Sequence changes in a minibinder against a putative pre-16S rRNA nuclease

The target is a putative pre-16S rRNA nuclease from unclassified Candidatus Aminicenantes.

Target sequence: MKSPPQKSHPNSSKPKRILGIDFGDKHIGLAISDPLGLTAQYLGKYTRGSTQEDLSYFQSLFVRFKIKEVVIGFPLSMNGQFNPRTEKTKEFARWLEKTFAKPVVLWDERLTTKQAQAILHEQKVDSRQRKKYEDGLAATLILANYLESKRRHEKDS

Starting binder sequence: MKEEYEEALDSIGELLDEAAKNGGDPEEIRELKDIVAEANEPENFEKVLDVAPKLIEVFKKLGEPVYTFSAKLAYRFLKRLYEEYKKENQ

Here is the predicted structure of the unmutated complex.
């Protein structure tokens, strides 16, 4: 990276954004940070395909958003024991890290369900429709909580 | 401060684009985008603060609770920046 005296565009080529993931066998919820890691925004839901389709999809995301890091929800039961998705989530995280050579952080998602339910209740979302939004909201909350945690550590350092 | 402010504006702009894709009123969205475009300096911070609550209401009317939450996060960050801006300019 050069240190020019004037504004240039070298910073636009750096990996900047953090991708948030709510992993599922069939559907993956996605959120993206701004380049400074200040806010989380819902990005959408991806329906998994073949290994090659998954690769192409995530490759396009990493290029489009200049992703520097991934945070993925790590499913534990409320007593801290592994649930049925724990190993599949770890396998997916390893695949991402190996394939894209970017750090992948596992984030404890045990409180995310309560947060999502509280948000949907506050917004008066009909109880029948809440399930439609929980996965997308989970991805957004995982990322938002991770960004908040990073900010507190950087500030306290 | 200027870099964080510019990023907050870009985040609001991205949400405005998303509102348009999800069927938001084009005239209302254009008006909000014009405010953001004119607020390129932190001296216009208060104008941008008015945009975020309106964007939250747009997503609420569209029945988009996840984007409503995203807009609330952007607004919370924007308020935090505004408090910092005021301290620096006392």
């Amino acid at each position: 990276m050069k240190s020019p005296p004037q504004k240039s565009h070298p910073n636009s080529s750096k990996p900047k954004r953090i991708l948030g993931i709510d992993f599922g066998d069939k559907h993956i919820g996605l959120a993206i940070s701004d380049p400074l890691g200040l806010t989380a925004q819902y990005l959408g839901k991806y329906t998994r395909g073949s290994t090659q389709e998954d690769l192409s999809y995530f490759q396009s995301l990493f290029v489009r958003f200049k992703i520097k890091e991934v945070v993925i929800g790590f499913p534990l039961s409320m007593n801290g024991q592994f649930n049925p998705r724990t190993e599949k989530t770890k396998e997916f995280a390893r695949w991402l890290e190996k394939t894209f050579a970017k750090p992948v952080v596992l984030w404890d998602e045990r409180l995310t369900t309560k947060q999502a339910q509280a948000i949907l209740h506050e917004q008066k979302v009909d109880s029948r429709q809440r399930k439609k939004y929980e996965d997308g909201l989970a991805a957004t909350l995982i990322l938002a909580n991770y960004l908040e945690s990073k900010r507190r550590h950087e500030k306290d350092s | 401060m200027k870099e964080e402010y510019e990023e907050a504006l870009d985040s609001i702009g991205e949400l405005l684009d998303e509102a348009a894709k999800n069927g938001g009123d084009p005239e209302e969205i254009r008006e909000l985008k014009d405010i953001v475009a004119e607020a390129n300096e932190p001296e216009n911070f208060e104008k941008v603060l008015d945009v975020a609550p309106k964007l939250i209401e747009v997503f609420k009317k569209l029945g988009e609770p996840v984007y409503t939450f995203s807009a609330k996060l952007a607004y919370r960050f924007l308020k935090r920046l505004y408090e910092e801006y005021k301290k620096e300019n006392q």

All structures and binding effects described here are computed rather than measured.

1. The F69L variant is predicted to bind more tightly than the starting design. Position 69, on binder helix 4, packs against target I119, L137, T140 and L141 with either side chain, so the smaller leucine may simply fit this largely nonpolar patch better. Binder L73 also moves from target A40 to A144, and binder R80 gains a salt bridge to target E148, while binder P65 loses its contact with target L120 and its backbone hydrogen bond to Q123. This variant becomes the template, the best design so far, on which the next trial builds.

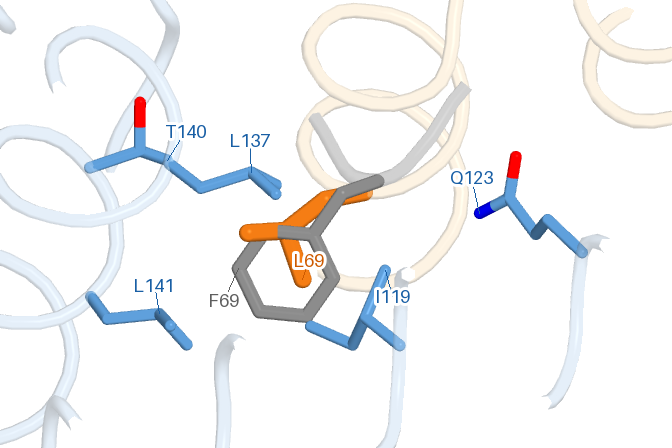
F69L beside target I119, Q123, L137, T140 and L141, with the old side chain in gray, the new one in orange and target residues in blue. These views use one predicted model apiece and draw its polar contacts as dashes; the text goes by what most predictions agree on, which may be fewer bonds.

2. After E3K and P65Y, the binder is expected to show a large loss in affinity relative to the template. On helix 1, K3 touches target L36 as the glutamate did. On helix 4, Y65 keeps proline's contacts with target V125 and Y133 and adds Q123. New hydrogen bonds form from binder S11 and T68 to target T39 and Q123, respectively, but the R80 salt bridge disappears. The contacts do not explain so large a loss, and neither change is kept.

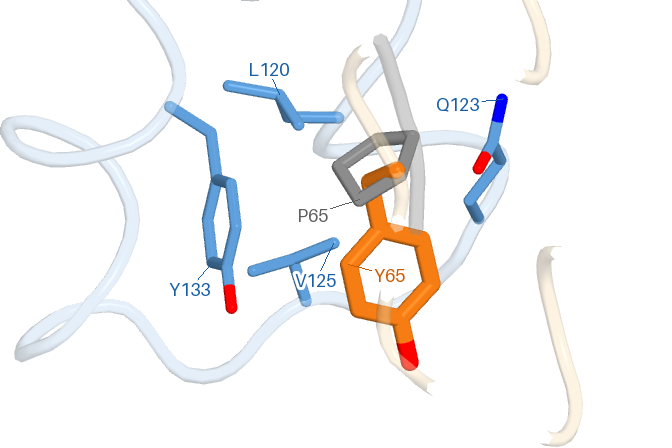
P65Y with target L120, Q123, V125 and Y133.

3. With E7A and A8M, predicted affinity increases. Both positions lie on binder helix 1, facing a target loop. Alanine at 7 removes a negative charge near target D34 and keeps only the L36 contact. Methionine at 8 reaches target L38 and T39, where alanine had no steady contact, while binder E3 slips off target L36. Less repulsion or new nonpolar packing could account for the gain, and this trial cannot separate them. Both changes enter the template.

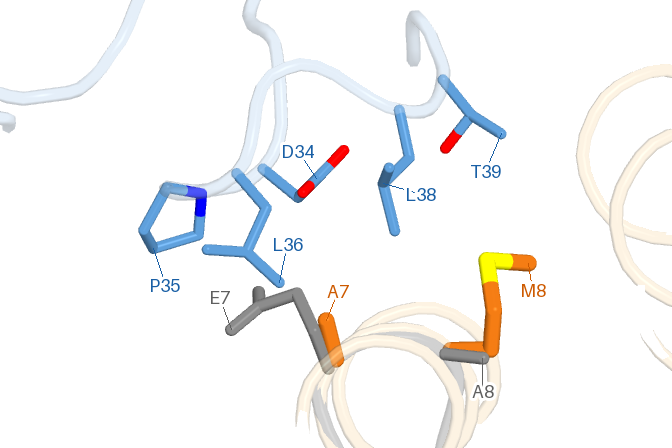
E7A and A8M with target D34, P35, L36, L38 and T39.

4. The F77Y variant is modelled to engage the target about as strongly as the template does. On binder helix 4, phenylalanine packs against target L38 and T39, whereas tyrosine keeps L38 and exchanges T39 for R151. The added hydroxyl appears to be tolerated without offering an advantage, and the template retains F77.

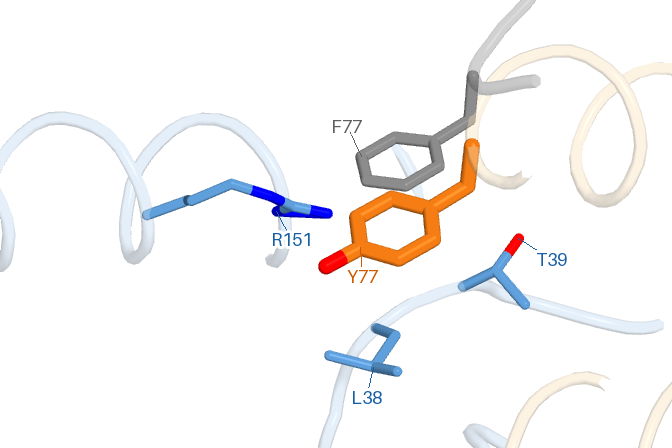
F77Y with target L38, T39 and R151.

5. The A7E variant is predicted to bind about as tightly as the template. The restored glutamate again sits near the like charge of target D34, but it also packs against D34, P35 and L38 in addition to L36, so the effects may cancel. Because this reverses one change from trial 3 at no clear cost, A8M is the likelier source of that gain. The template keeps A7.

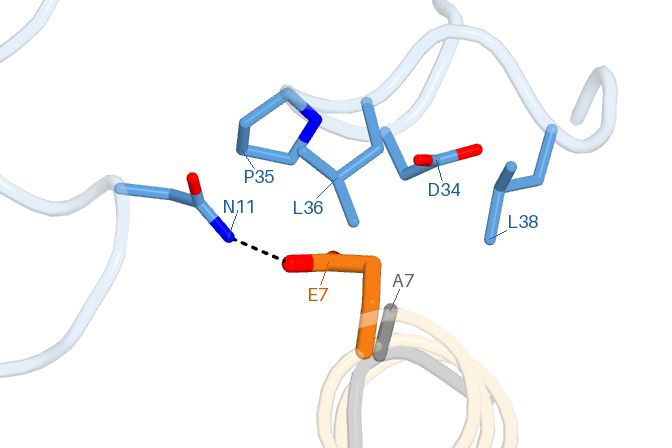
A7E with target N11, D34, P35, L36 and L38.

6. After Y67F, the binder is expected to match the template in affinity. Either aromatic ring at this helix 4 position packs against Y42 on a target strand. The hydroxyl of binder Y67 therefore seems to contribute little, and the change is not adopted.

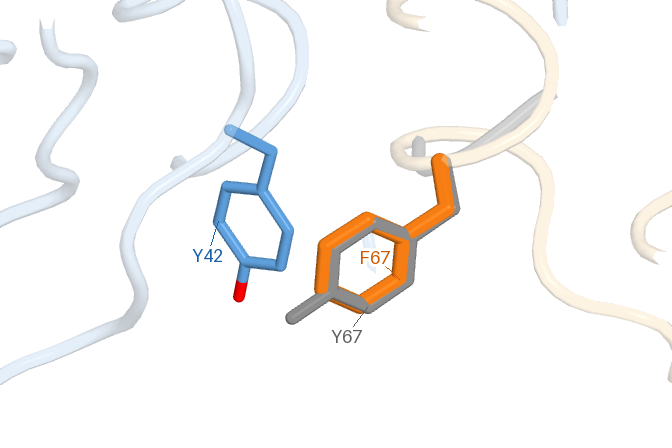
Y67F with target Y42.

7. With P65F, predicted affinity decreases. In the template as modelled here, P65 packs against target V125 and Y133 and makes a backbone hydrogen bond to Q123. Phenylalanine keeps the packing but only rests against Q123, and binder F77 loses touch with target T39. Together with trial 2, this suggests that a bulky aromatic ring suits the site less well than the compact, rigid proline, which may help shape this end of helix 4. P65 stays.

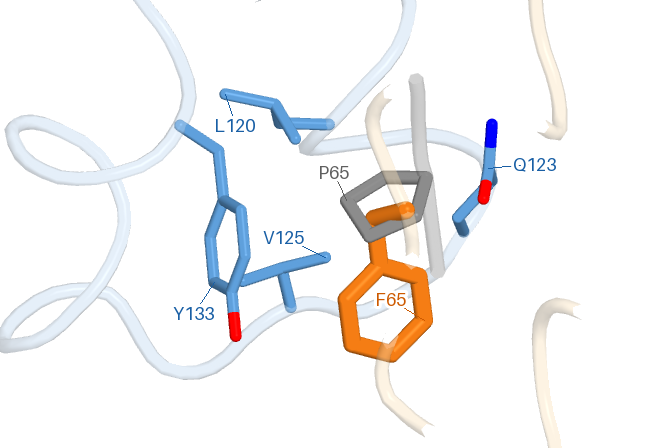
P65F with target L120, Q123, V125 and Y133.

8. The variant carrying L69R and L73F is modelled to engage the target far less strongly than the template does. R69 keeps only target I119, giving up L137, T140 and L141, while F73 extends from target A144 to T39 and T140. The binder shifts on the target, losing the R80 salt bridge and the backbone hydrogen bond between binder S11 and target Q41. A charge in the nonpolar patch is a plausible cause, but the bulkier F73 may also contribute. Both changes are discarded.

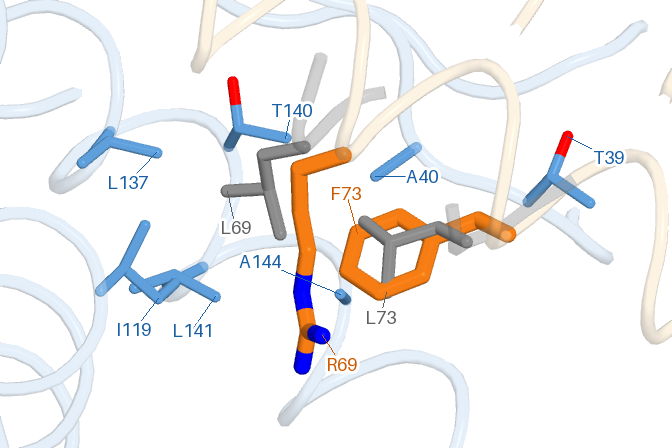
L69R and L73F with target T39, A40, I119, L137, T140, L141 and A144.

9. The F77V variant is predicted to bind more tightly than the template. Valine keeps the contacts with target L38 and T39 using a much smaller side chain. Binder R80 now packs against target R151 and loses its salt bridge to E148, so that bridge appears dispensable. Since phenylalanine and tyrosine perform alike here, a compact group may sit more comfortably against this loop than either ring, although the contacts alone do not show why. F77V joins the template.

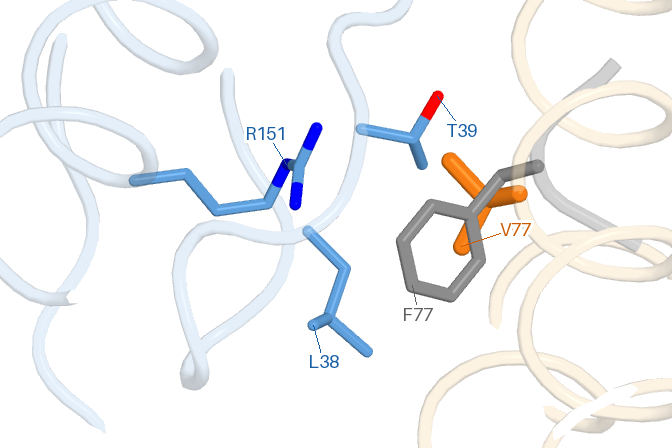
F77V with target L38, T39 and R151.

10. After E4I and R80K, the binder is expected to show a large drop in affinity from the template. On helix 1, I4 packs against target L38 just as the glutamate did. On helix 4, R80 lay against target R151 despite their like charges, whereas K80 has no steady contact. Arginines can stack through their flat guanidinium groups, which lysine lacks, but removing the negative charge at 4 could also matter. The cause is unresolved, and the template is unchanged.

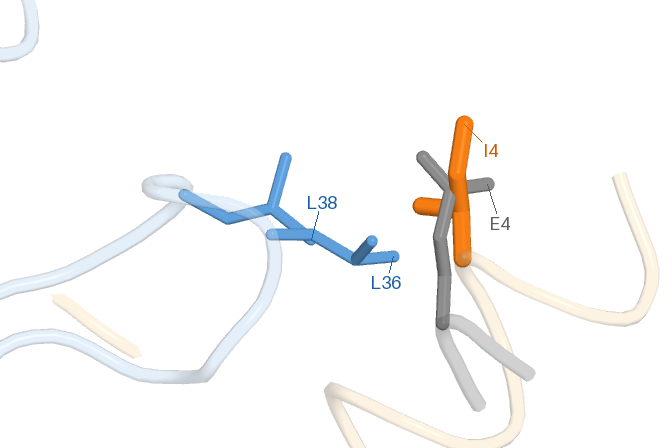
E4I with target L36 and L38.

11. With V66N, predicted affinity stays about level. V66, on binder helix 4, packs against target Y42, Y133, G136 and L137. Asparagine loses Y133 but adds a hydrogen bond to the backbone of L137, while neighbouring binder P65 loses target V125. The new bond may offset the reduced packing, allowing a polar residue of similar size to serve equally well. The template keeps V66.

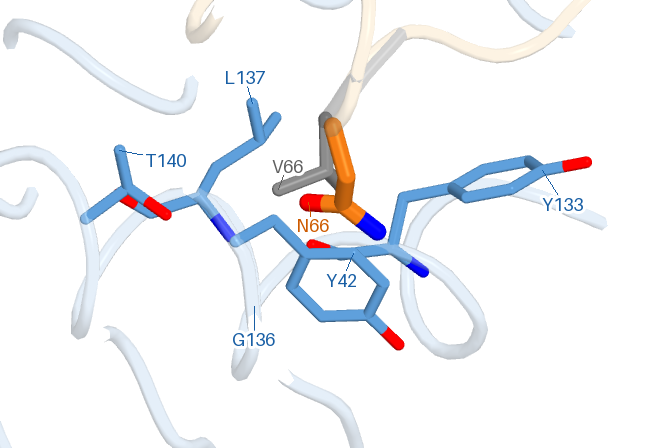
V66N with target Y42, Y133, G136, L137 and T140.

12. The E64A variant is modelled to engage the target about as strongly as the template does. E64 lies in the binder loop before helix 4 and only grazes target Y133, and alanine makes no steady contact. This side chain seems to add little to the interface, and the change is not carried forward.

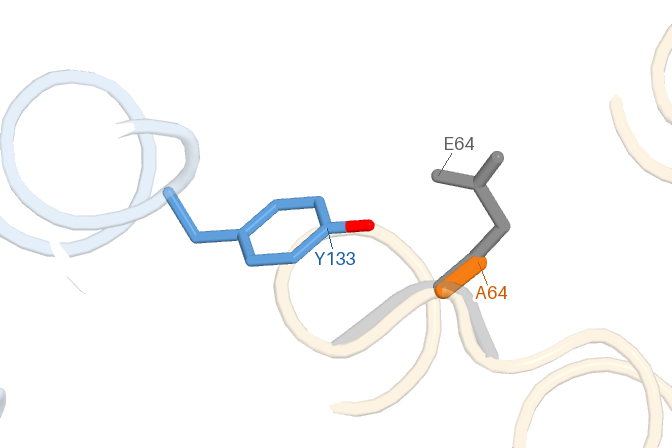
E64A with target Y133.

13. The variant with E3I and L73K is predicted to bind far less tightly than the template. I3 packs against target L36, whereas E3 only brushed S12 and L36. K73 still contacts target A144, as leucine did. Elsewhere, binder P65 gains target L120 and binder S70 stops packing against target Q41. Placing a charge against the nonpolar A144 may be costly, though the paired changes leave this uncertain. Neither is retained.

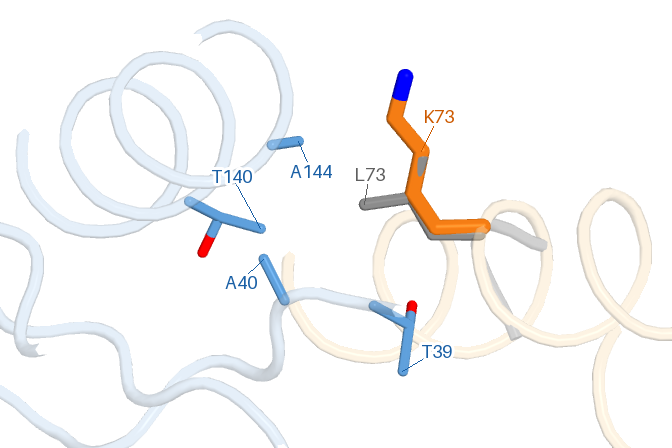
L73K with target T39, A40, T140 and A144.

14. After E14Y and L15K, the binder is expected to lose much of the template's affinity. E14 formed a salt bridge with target R17 and L15 packed against target Q41, but neither replacement makes a steady contact. The binder shifts, losing the packing of A7 against target L36 and the backbone hydrogen bonds from S11 and G63 to target Q41 and Y133. New salt bridges from binder E4 and K60 to target R151 and E122 apparently do not compensate. One or both original residues probably hold helix 1 against the target strands, and both stay.

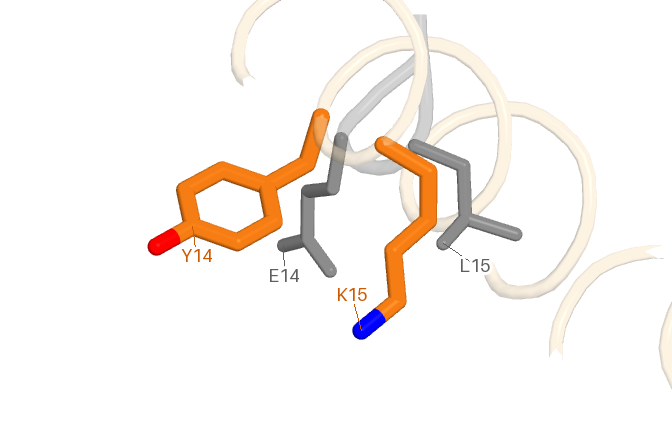
E14Y and L15K, with the old binder laid onto the new pose and no target residue close enough to be drawn.

15. With L73I, predicted affinity remains about the same. Leucine packs against A144 on a target helix, whereas isoleucine contacts T39 on a target loop. The position seems to accept either aliphatic shape, and the template keeps L73.

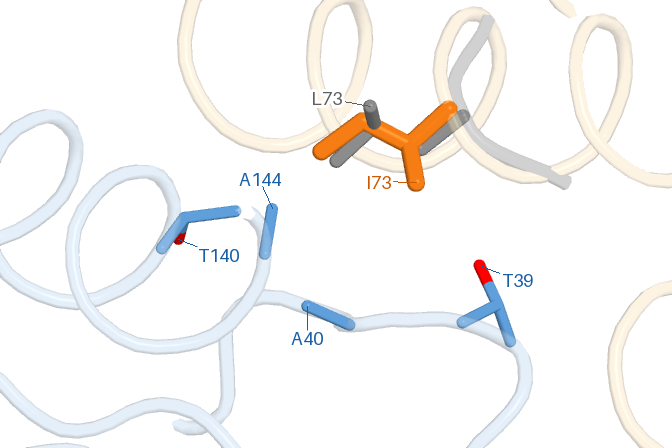
L73I with target T39, A40, T140 and A144.

The best design overall is the template from trial 9, carrying E7A, A8M, F69L and F77V. It is predicted to bind far more tightly than the starting design, and its interface is modelled with confidence.

Final binder sequence: MKEEYEAMLDSIGELLDEAAKNGGDPEEIRELKDIVAEANEPENFEKVLDVAPKLIEVFKKLGEPVYTLSAKLAYRVLKRLYEEYKKENQ

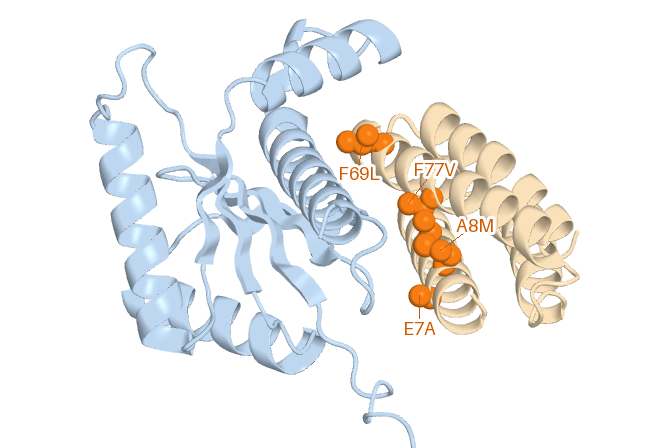
The final complex, with the target in pale blue, the binder in pale orange and side chains that differ from the start as orange spheres.

The predictions favor a binder whose helix 4 presents modestly sized nonpolar side chains. Leucine is preferred to phenylalanine at 69, against target I119, L137, T140 and L141. Leucine or isoleucine suits 73, and valine is preferred to an aromatic ring at 77, against target L38 and T39. Proline is favored at 65, beside target V125 and Y133. Near target Y42, position 66 accepts valine or asparagine and 67 accepts tyrosine or phenylalanine.

On helix 1, the predictions favor methionine at 8 to reach target L38 and T39, along with E14 opposite target R17 and L15 against target Q41. Binder positions 7 and 64 tolerate either alanine or glutamate.

The changes to avoid are aromatic rings at 65 and, less certainly, positive charges at 69 or 73, replacement of E14 and L15, and replacement of E4 and R80. The less certain cautions rest on paired changes, so the large predicted losses cannot be assigned to single residues.